Side-chain replacements in a nanobody directed at an ArsR-type protein

The target was a bacterial HTH arsR-type domain-containing protein, with the sequence: MVSDPLLLYKALSEETRLKSLLLMQQQGELCVCDLMNALNLSQPKVSRHLAELRKHGLVLDDRRGKWVYYRINPHLEGWVQQILKITLEHNFSVIKKEVSAINSMSCSNDD

The starting nanobody, numbered sequentially rather than by an antibody scheme, was: EVQLVESGGGLVQPGGSLTLSCAASGFTDNIRNMAWYRQAPGKKRELVAGINRNGVKYYADSVKGRFTISRDNAKNSVYLQMNSLRAEDTAVYYCAAEEISRKTGKRYRYWGQGTLVTVSS

Structure prediction before any mutation:
Amino acid sequence: MVSDPLLLYKALSEETRLKSLLLMQQQGELCVCDLMNALNLSQPKVSRHLAELRKHGLVLDDRRGKWVYYRINPHLEGWVQQILKITLEHNFSVIKKEVSAINSMSCSNDD
Amino acid sequence: EVQLVESGGGLVQPGGSLTLSCAASGFTDNIRNMAWYRQAPGKKRELVAGINRNGVKYYADSVKGRFTISRDNAKNSVYLQMNSLRAEDTAVYYCAAEEISRKTGKRYRYWGQGTLVTVSS
Repeated sequence: MVSDPLLLYKALSEETRLKSLLLMQQQGELCVCDLMNALNLSQPKVSRHLAELRKHGLVLDDRRGKWVYYRINPHLEGWVQQILKITLEHNFSVIKKEVSAINSMSCSNDD
Repeated sequence: EVQLVESGGGLVQPGGSLTLSCAASGFTDNIRNMAWYRQAPGKKRELVAGINRNGVKYYADSVKGRFTISRDNAKNSVYLQMNSLRAEDTAVYYCAAEEISRKTGKRYRYWGQGTLVTVSS
């Protein structure tokens, strides 16, 4: 699905989607609430961008109770995986604040 | 009991190299990220380099091209190879590990005691 470079770069050329992908890469997986708080965005806006990423096969979702978790699709072609890895490796500063915000909270399974 | 033990700090001349090591124990299988932070006198602790459980590395801009992070999962150890050291790299270096509780989903971060690196002619 996401083997067309034009589609990939169009998906990445939006700040919310780029940061979401970099955060998932750094963290391994993320809950929608982590992204809402880290990016300071409403749930509908975050969900819309995550749906766009899922449509292109860039991310997979997994519902765990009332929360949906997202991660980078592990079946992406090697060159796509490398683009995401290299982008994070050299550009951590893009998400530095957001990583700090995530590390100070969690999506709890508590009542 | 969770423990992170750093080693390898010391005094080195500008342009020199050091390898820092951090051995982790007491973690089960929930270590998500390991990282090196540093804190110079009068400054905030800042990220130097990190590596996630899948081996994806990331670096602060100030150290890219000079420092390399690596991880040995069999030894539960993380390493920081520091090359082309500069005076501004002088700091206490801390190993950090991030764990997510399987029961609660809560994130925990643990710190080592720190190891001093001094770059001075």

All structures and binding effects described here were predicted by computation, and none was measured.

The first candidate changed Tyr58 to Ala in the binder's CDR2, where the tyrosine had hydrogen-bonded to target Gln26 and rested against Gln26, Leu88 and Phe92. Relative to the parent, meaning the best design so far, the replacement greatly weakened the predicted association. No reliable binding arrangement emerged, probably because a methyl group could not cover the surface that the ring had occupied.

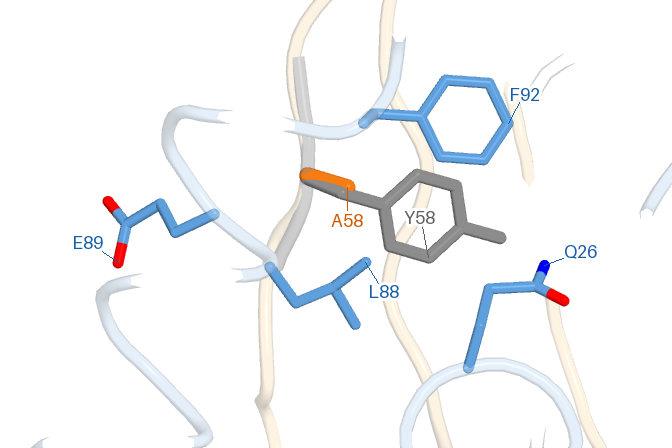
Tyr58 to Ala is superimposed on the parent's pose, with the old side chain gray, the new one orange and target Gln26, Leu88, Glu89 and Phe92 blue. Each close-up shows one of several predicted models, with close polar atoms joined by dashes; the text counts only contacts that most of the models share.

The next candidate changed the neighboring Tyr59 to Trp. The tyrosine had lain against target Glu89, and their backbones shared a hydrogen bond. The replacement was a loss for predicted binding, and the complex could not be modelled with confidence. Since tryptophan retains the same backbone groups, its bulkier ring was the likelier cause.

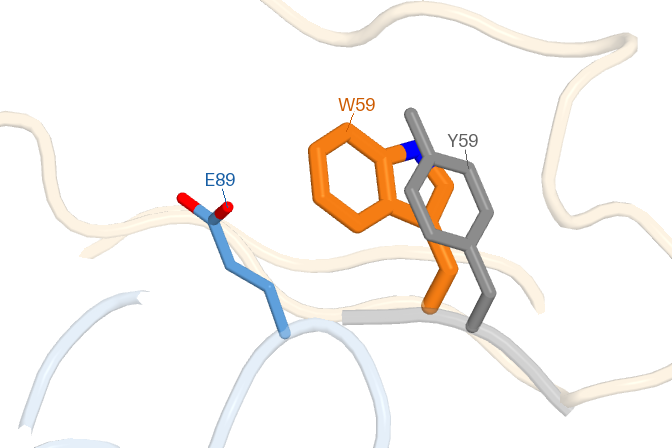
Tyr59 to Trp is shown beside target Glu89.

In CDR3, the replacement of Gly105 to Ala altered a residue that had only grazed target Ser106 and Cys107. Its computed effect on binding was strongly unfavorable, and the nanobody's placement became uncertain. Such faint contacts did not explain the result, although the loop may have needed a backbone conformation that glycine adopts more easily than other residues.

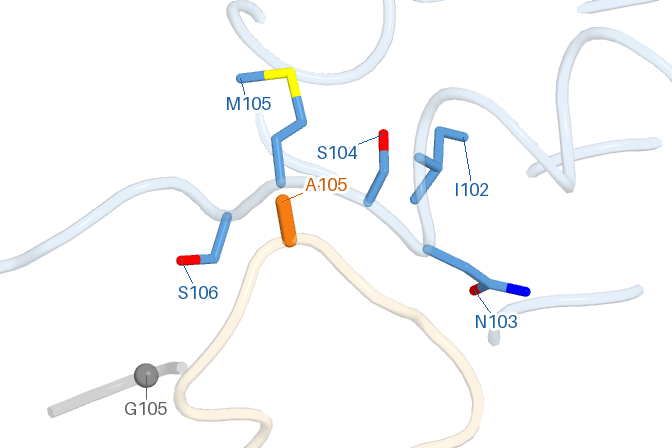
Gly105 to Ala is superimposed on the parent's pose near target residues Ile102 to Ser106.

Another candidate changed binder Tyr58 to Trp, exchanging the ring that contacted target Gln26, Leu88 and Phe92 and hydrogen-bonded to Gln26. This strengthened the predicted association, and the candidate became the parent. Tryptophan kept all three packing partners without the hydrogen bond, suggesting that its broader ring covered this largely nonpolar patch well enough to compensate. Elsewhere, binder Lys57 gained contact with target Glu89, while binder Arg109 lost its packing against target Asn103.

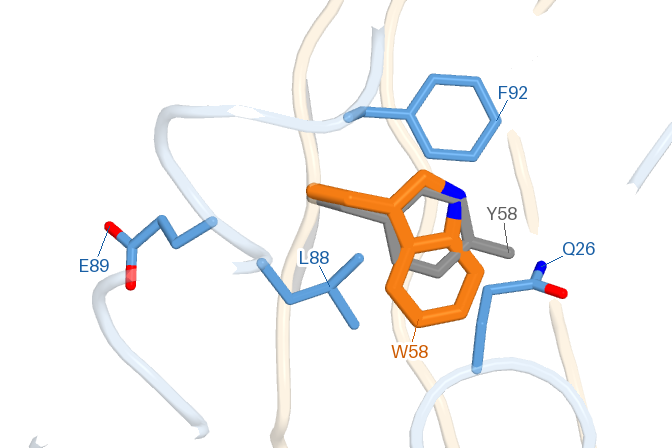
Tyr58 to Trp is shown with target Gln26, Leu88, Glu89 and Phe92.

With Trp58 carried forward, the change of Lys106 to Arg affected a CDR3 residue that had just brushed target Ser106. It was approximately binding-neutral in the prediction and was not retained. Arginine formed no persistent target contact, consistent with one positive side chain standing in for another at the edge of the interface.

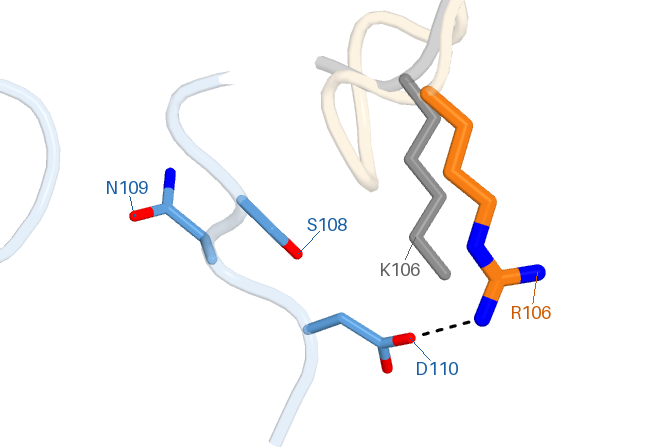
Lys106 to Arg is shown near target Ser108, Asn109 and Asp110.

The following candidate changed Arg32 to Gly in CDR1. The arginine had leaned on target Gln27 and hydrogen-bonded to both its backbone and its side chain. The modelled effect on binding was unfavorable. Glycine held no lasting contact with the target, and the missing hydrogen bonds and packing plausibly accounted for the decline.

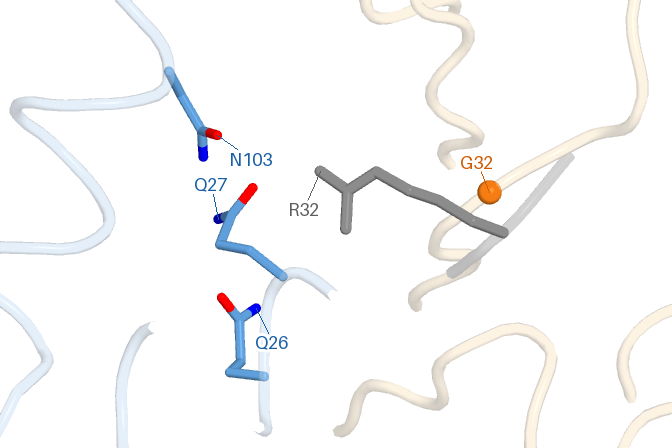
Arg32 to Gly is shown with target Gln26, Gln27 and Asn103.

The replacement of Arg107 to Leu involved a CDR3 side chain that had formed a salt bridge with target Asp34, a hydrogen bond with Gln27 and close contacts with Ile102 and Asn103. Compared with the parent, it weakened the predicted association. Leucine only skimmed target Asn103 and Ser106, presumably being too short and nonpolar to take over arginine's role. Binder Arg109 regained its packing against target Asn103, while binder Lys57 lost contact with target Glu89.

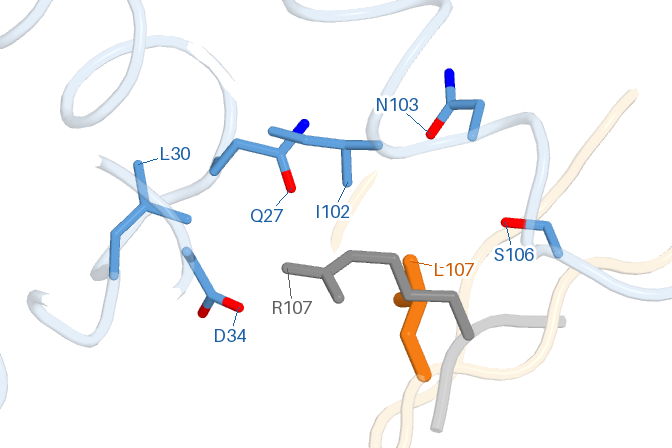
Arg107 to Leu is shown among target Gln27, Asp34, Ile102, Asn103 and Ser106.

In CDR2, a further candidate changed Trp58 to Ser, where the indole ring had covered target Gln26, Leu88 and Phe92. This was a large loss for predicted binding, and no dependable model of the complex resulted. Together with the alanine result, it suggested that the patch required bulk, for which a small hydroxyl-bearing side chain was no substitute.

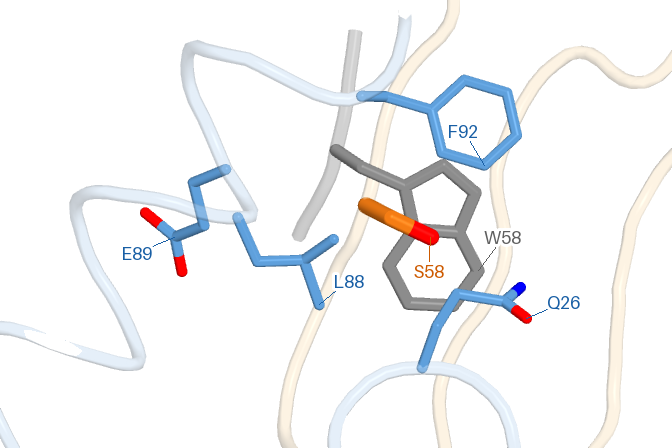
Trp58 to Ser is shown against target Gln26, Leu88, Glu89 and Phe92.

Next came Arg109 to Leu in CDR3, at a position that had made only marginal contact with target Asn103. The computed effect on binding was unfavorable. Leucine found no steady partner on the target, and the contact between binder Lys57 and target Glu89 disappeared. The local contacts offered little explanation, though arginine may have contributed through its charge or by supporting the loop.

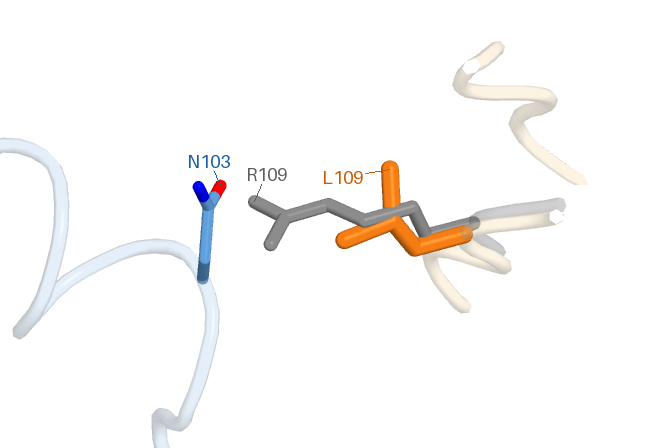
Arg109 to Leu is shown beside target Asn103.

The change of binder Trp58 to Phe placed a different aromatic ring where tryptophan had met target Gln26, Leu88 and Phe92. Relative to the parent, it sharply weakened the predicted association and left the binding geometry unresolved. Aromatic character alone therefore seemed insufficient. Tyrosine and tryptophan both extend farther than phenylalanine and carry a polar group, and either feature might have suited a nonpolar patch bordered by glutamine.

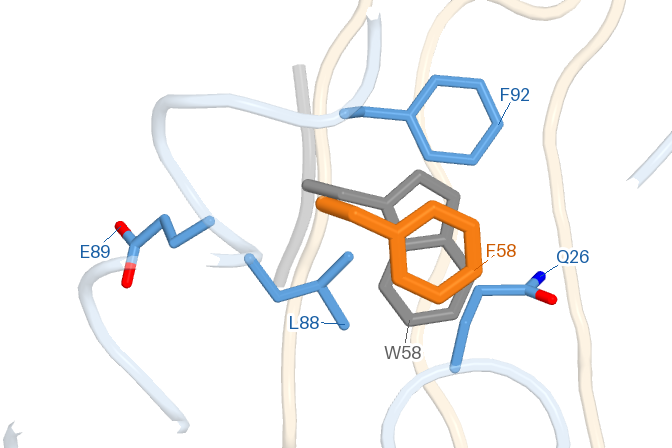
Trp58 to Phe is shown with target Gln26, Leu88, Glu89 and Phe92.

A subsequent candidate changed binder Arg32 to Asn, where arginine had packed against target Gln27 and bonded to its backbone and side chain. The replacement was a loss for modelled binding. Asparagine preserved only the hydrogen bond to the backbone. Read alongside the glycine result, this implied that a long polar side chain was needed to engage the glutamine fully.

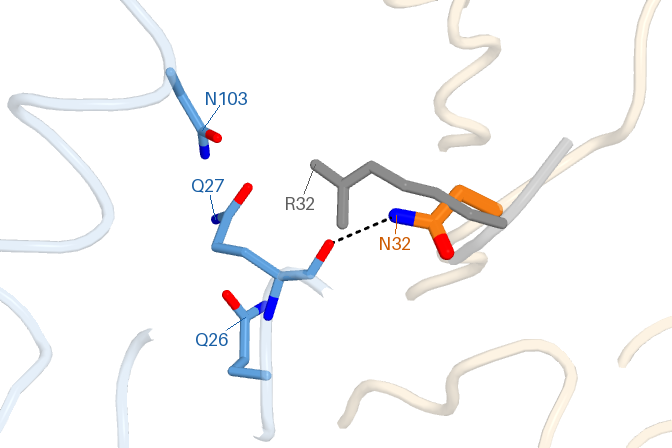
Arg32 to Asn is shown near target Gln26, Gln27 and Asn103.

The replacement of binder Arg109 to Tyr put a ring where arginine had lightly touched target Asn103. Its predicted effect on binding was strongly unfavorable, and the nanobody could not be positioned reliably. That light contact again did not explain the outcome, but the leucine and tyrosine results both fitted a preference for a flexible, positively charged residue.

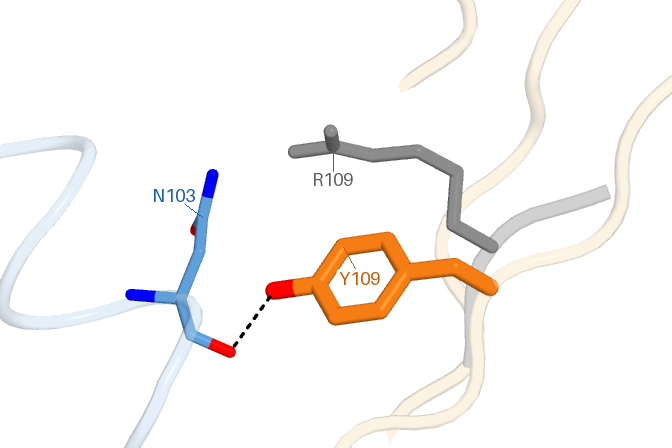
Arg109 to Tyr is shown with target Asn103.

Elsewhere in CDR3, a candidate changed Ile100 to Tyr, at a position that had held no consistent contact with the target. This greatly strengthened the predicted association, and the candidate, carrying both Trp58 and Tyr100, became the parent. The tyrosine lay against target Glu29 and hydrogen-bonded to it. Binder Arg102 also gained salt bridges with target Glu29 and Asp62, although it came close to the like charge of target Arg64. Tyrosine's reach and hydroxyl probably anchored the loop where the arginine could meet these acidic residues.

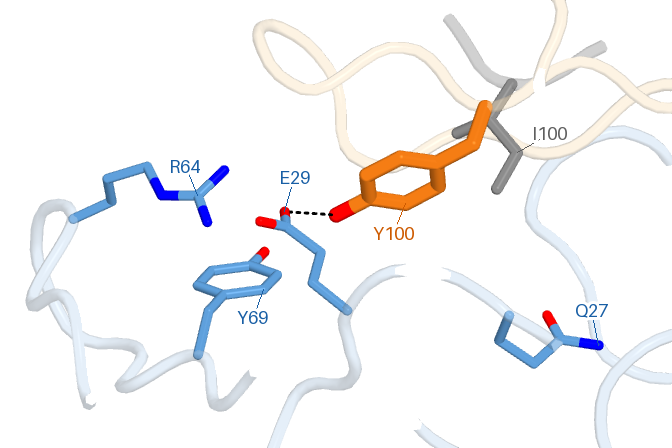
Ile100 to Tyr is shown among target Gln27, Glu29, Arg64 and Tyr69.

From this parent, the change of Tyr100 to Trp exchanged the ring that had contacted and hydrogen-bonded to target Glu29. It was a loss for predicted binding. Tryptophan rested against target Glu29 and Tyr69 but lacked the hydrogen bond, so a well-placed hydroxyl appeared to matter more here than additional ring surface.

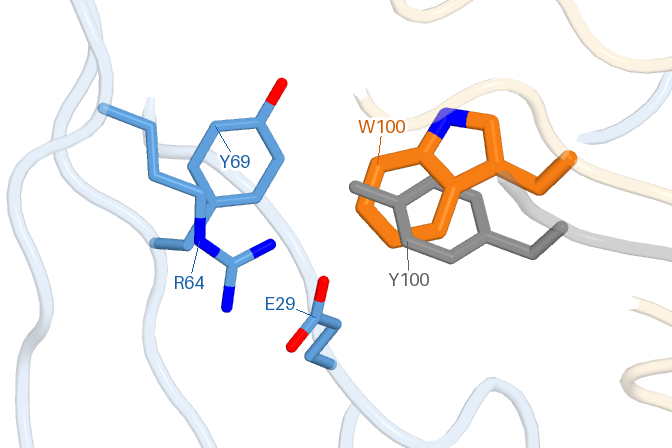
Tyr100 to Trp is shown with target Glu29, Arg64 and Tyr69.

Another candidate changed binder Arg107 to Gln. In the parent, the arginine paired with target Asp34, hydrogen-bonded to Gln27 and lay along Ile102 and Ser106, with its backbone also bonding to that serine. The computed effect on binding was strongly unfavorable. Glutamine made only a hydrogen bond to target Asn103. Binder Tyr100 also lost its hold on target Glu29, and binder Asp61 lost a hydrogen bond to target Ser93. As with leucine, the loss of charge and reach was the likely cause, here apparently unsettling other parts of the interface.

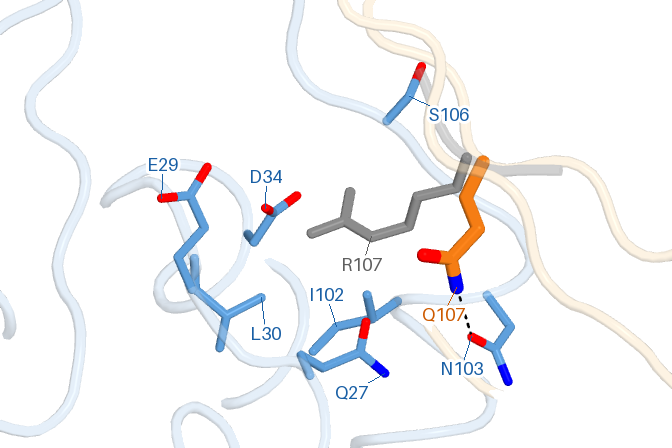
Arg107 to Gln is shown among target Gln27, Glu29, Asp34, Ile102, Asn103 and Ser106.

The replacement of Tyr108 to Arg altered a CDR3 residue that had rested on target Ser108. It left the predicted association essentially unchanged, and the parent was kept. Arginine made no sustained contact with the target, which suggested that the tyrosine's packing had contributed little.

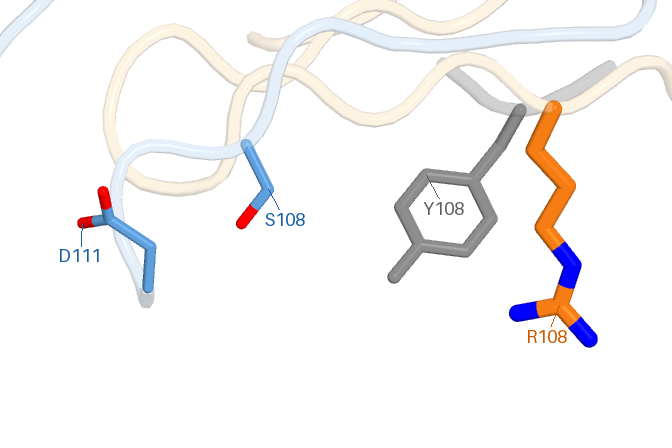
Tyr108 to Arg is shown near target Ser108 and Asp111.

The change of binder Gly105 to Ile introduced a branched side chain where glycine had scarcely reached target Cys107. It was a loss for modelled binding. Isoleucine packed against target Tyr69 and its backbone hydrogen-bonded to target Ser106, so the contacts did not explain the decline. As with alanine in the starting design, a side chain here may have strained the loop.

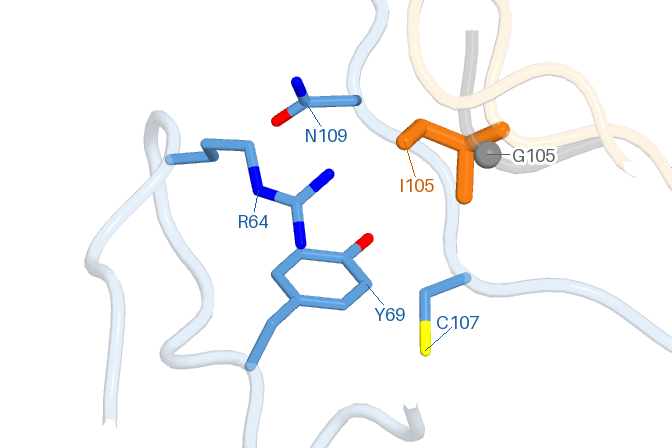
Gly105 to Ile is shown with target Arg64, Tyr69, Cys107 and Asn109.

The best design overall combined Tyr58 to Trp with Ile100 to Tyr. Its interface was modelled with confidence, and it was predicted to bind far better than the starting nanobody. Its sequence was: EVQLVESGGGLVQPGGSLTLSCAASGFTDNIRNMAWYRQAPGKKRELVAGINRNGVKWYADSVKGRFTISRDNAKNSVYLQMNSLRAEDTAVYYCAAEEYSRKTGKRYRYWGQGTLVTVSS

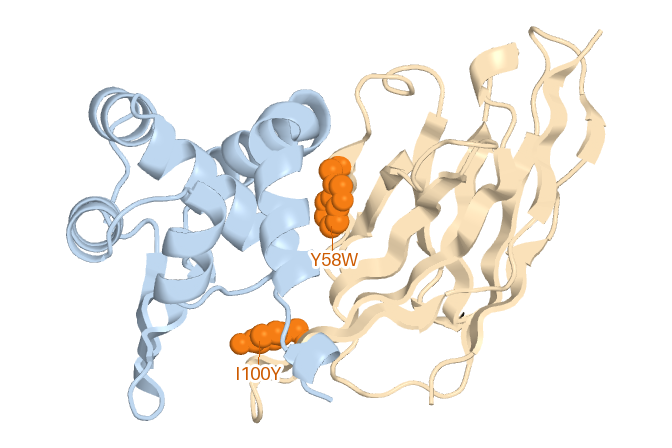
The final complex is shown with the target pale blue, the binder pale orange and the side chains of binder Trp58 and Tyr100 as orange spheres.

Taken together, the predictions favored a binder anchored by two aromatic residues with different roles. Position 58 was best served by tryptophan, spread over target Gln26, Leu88 and Phe92. Position 100 was best served by tyrosine, hydrogen-bonded to target Glu29, with binder Arg102 pairing with target Glu29 and Asp62. They also favored keeping arginine at binder position 107, facing target Asp34 and Gln27, and at position 32, facing Gln27. Binder positions 106 and 108 each tolerated arginine without benefit. The predictions argued against small residues or phenylalanine at 58, tryptophan at 59 or 100, and shorter, uncharged side chains at 32 or 107. They likewise favored leaving binder Gly105 and Arg109 in place, even though both made little direct contact with the target.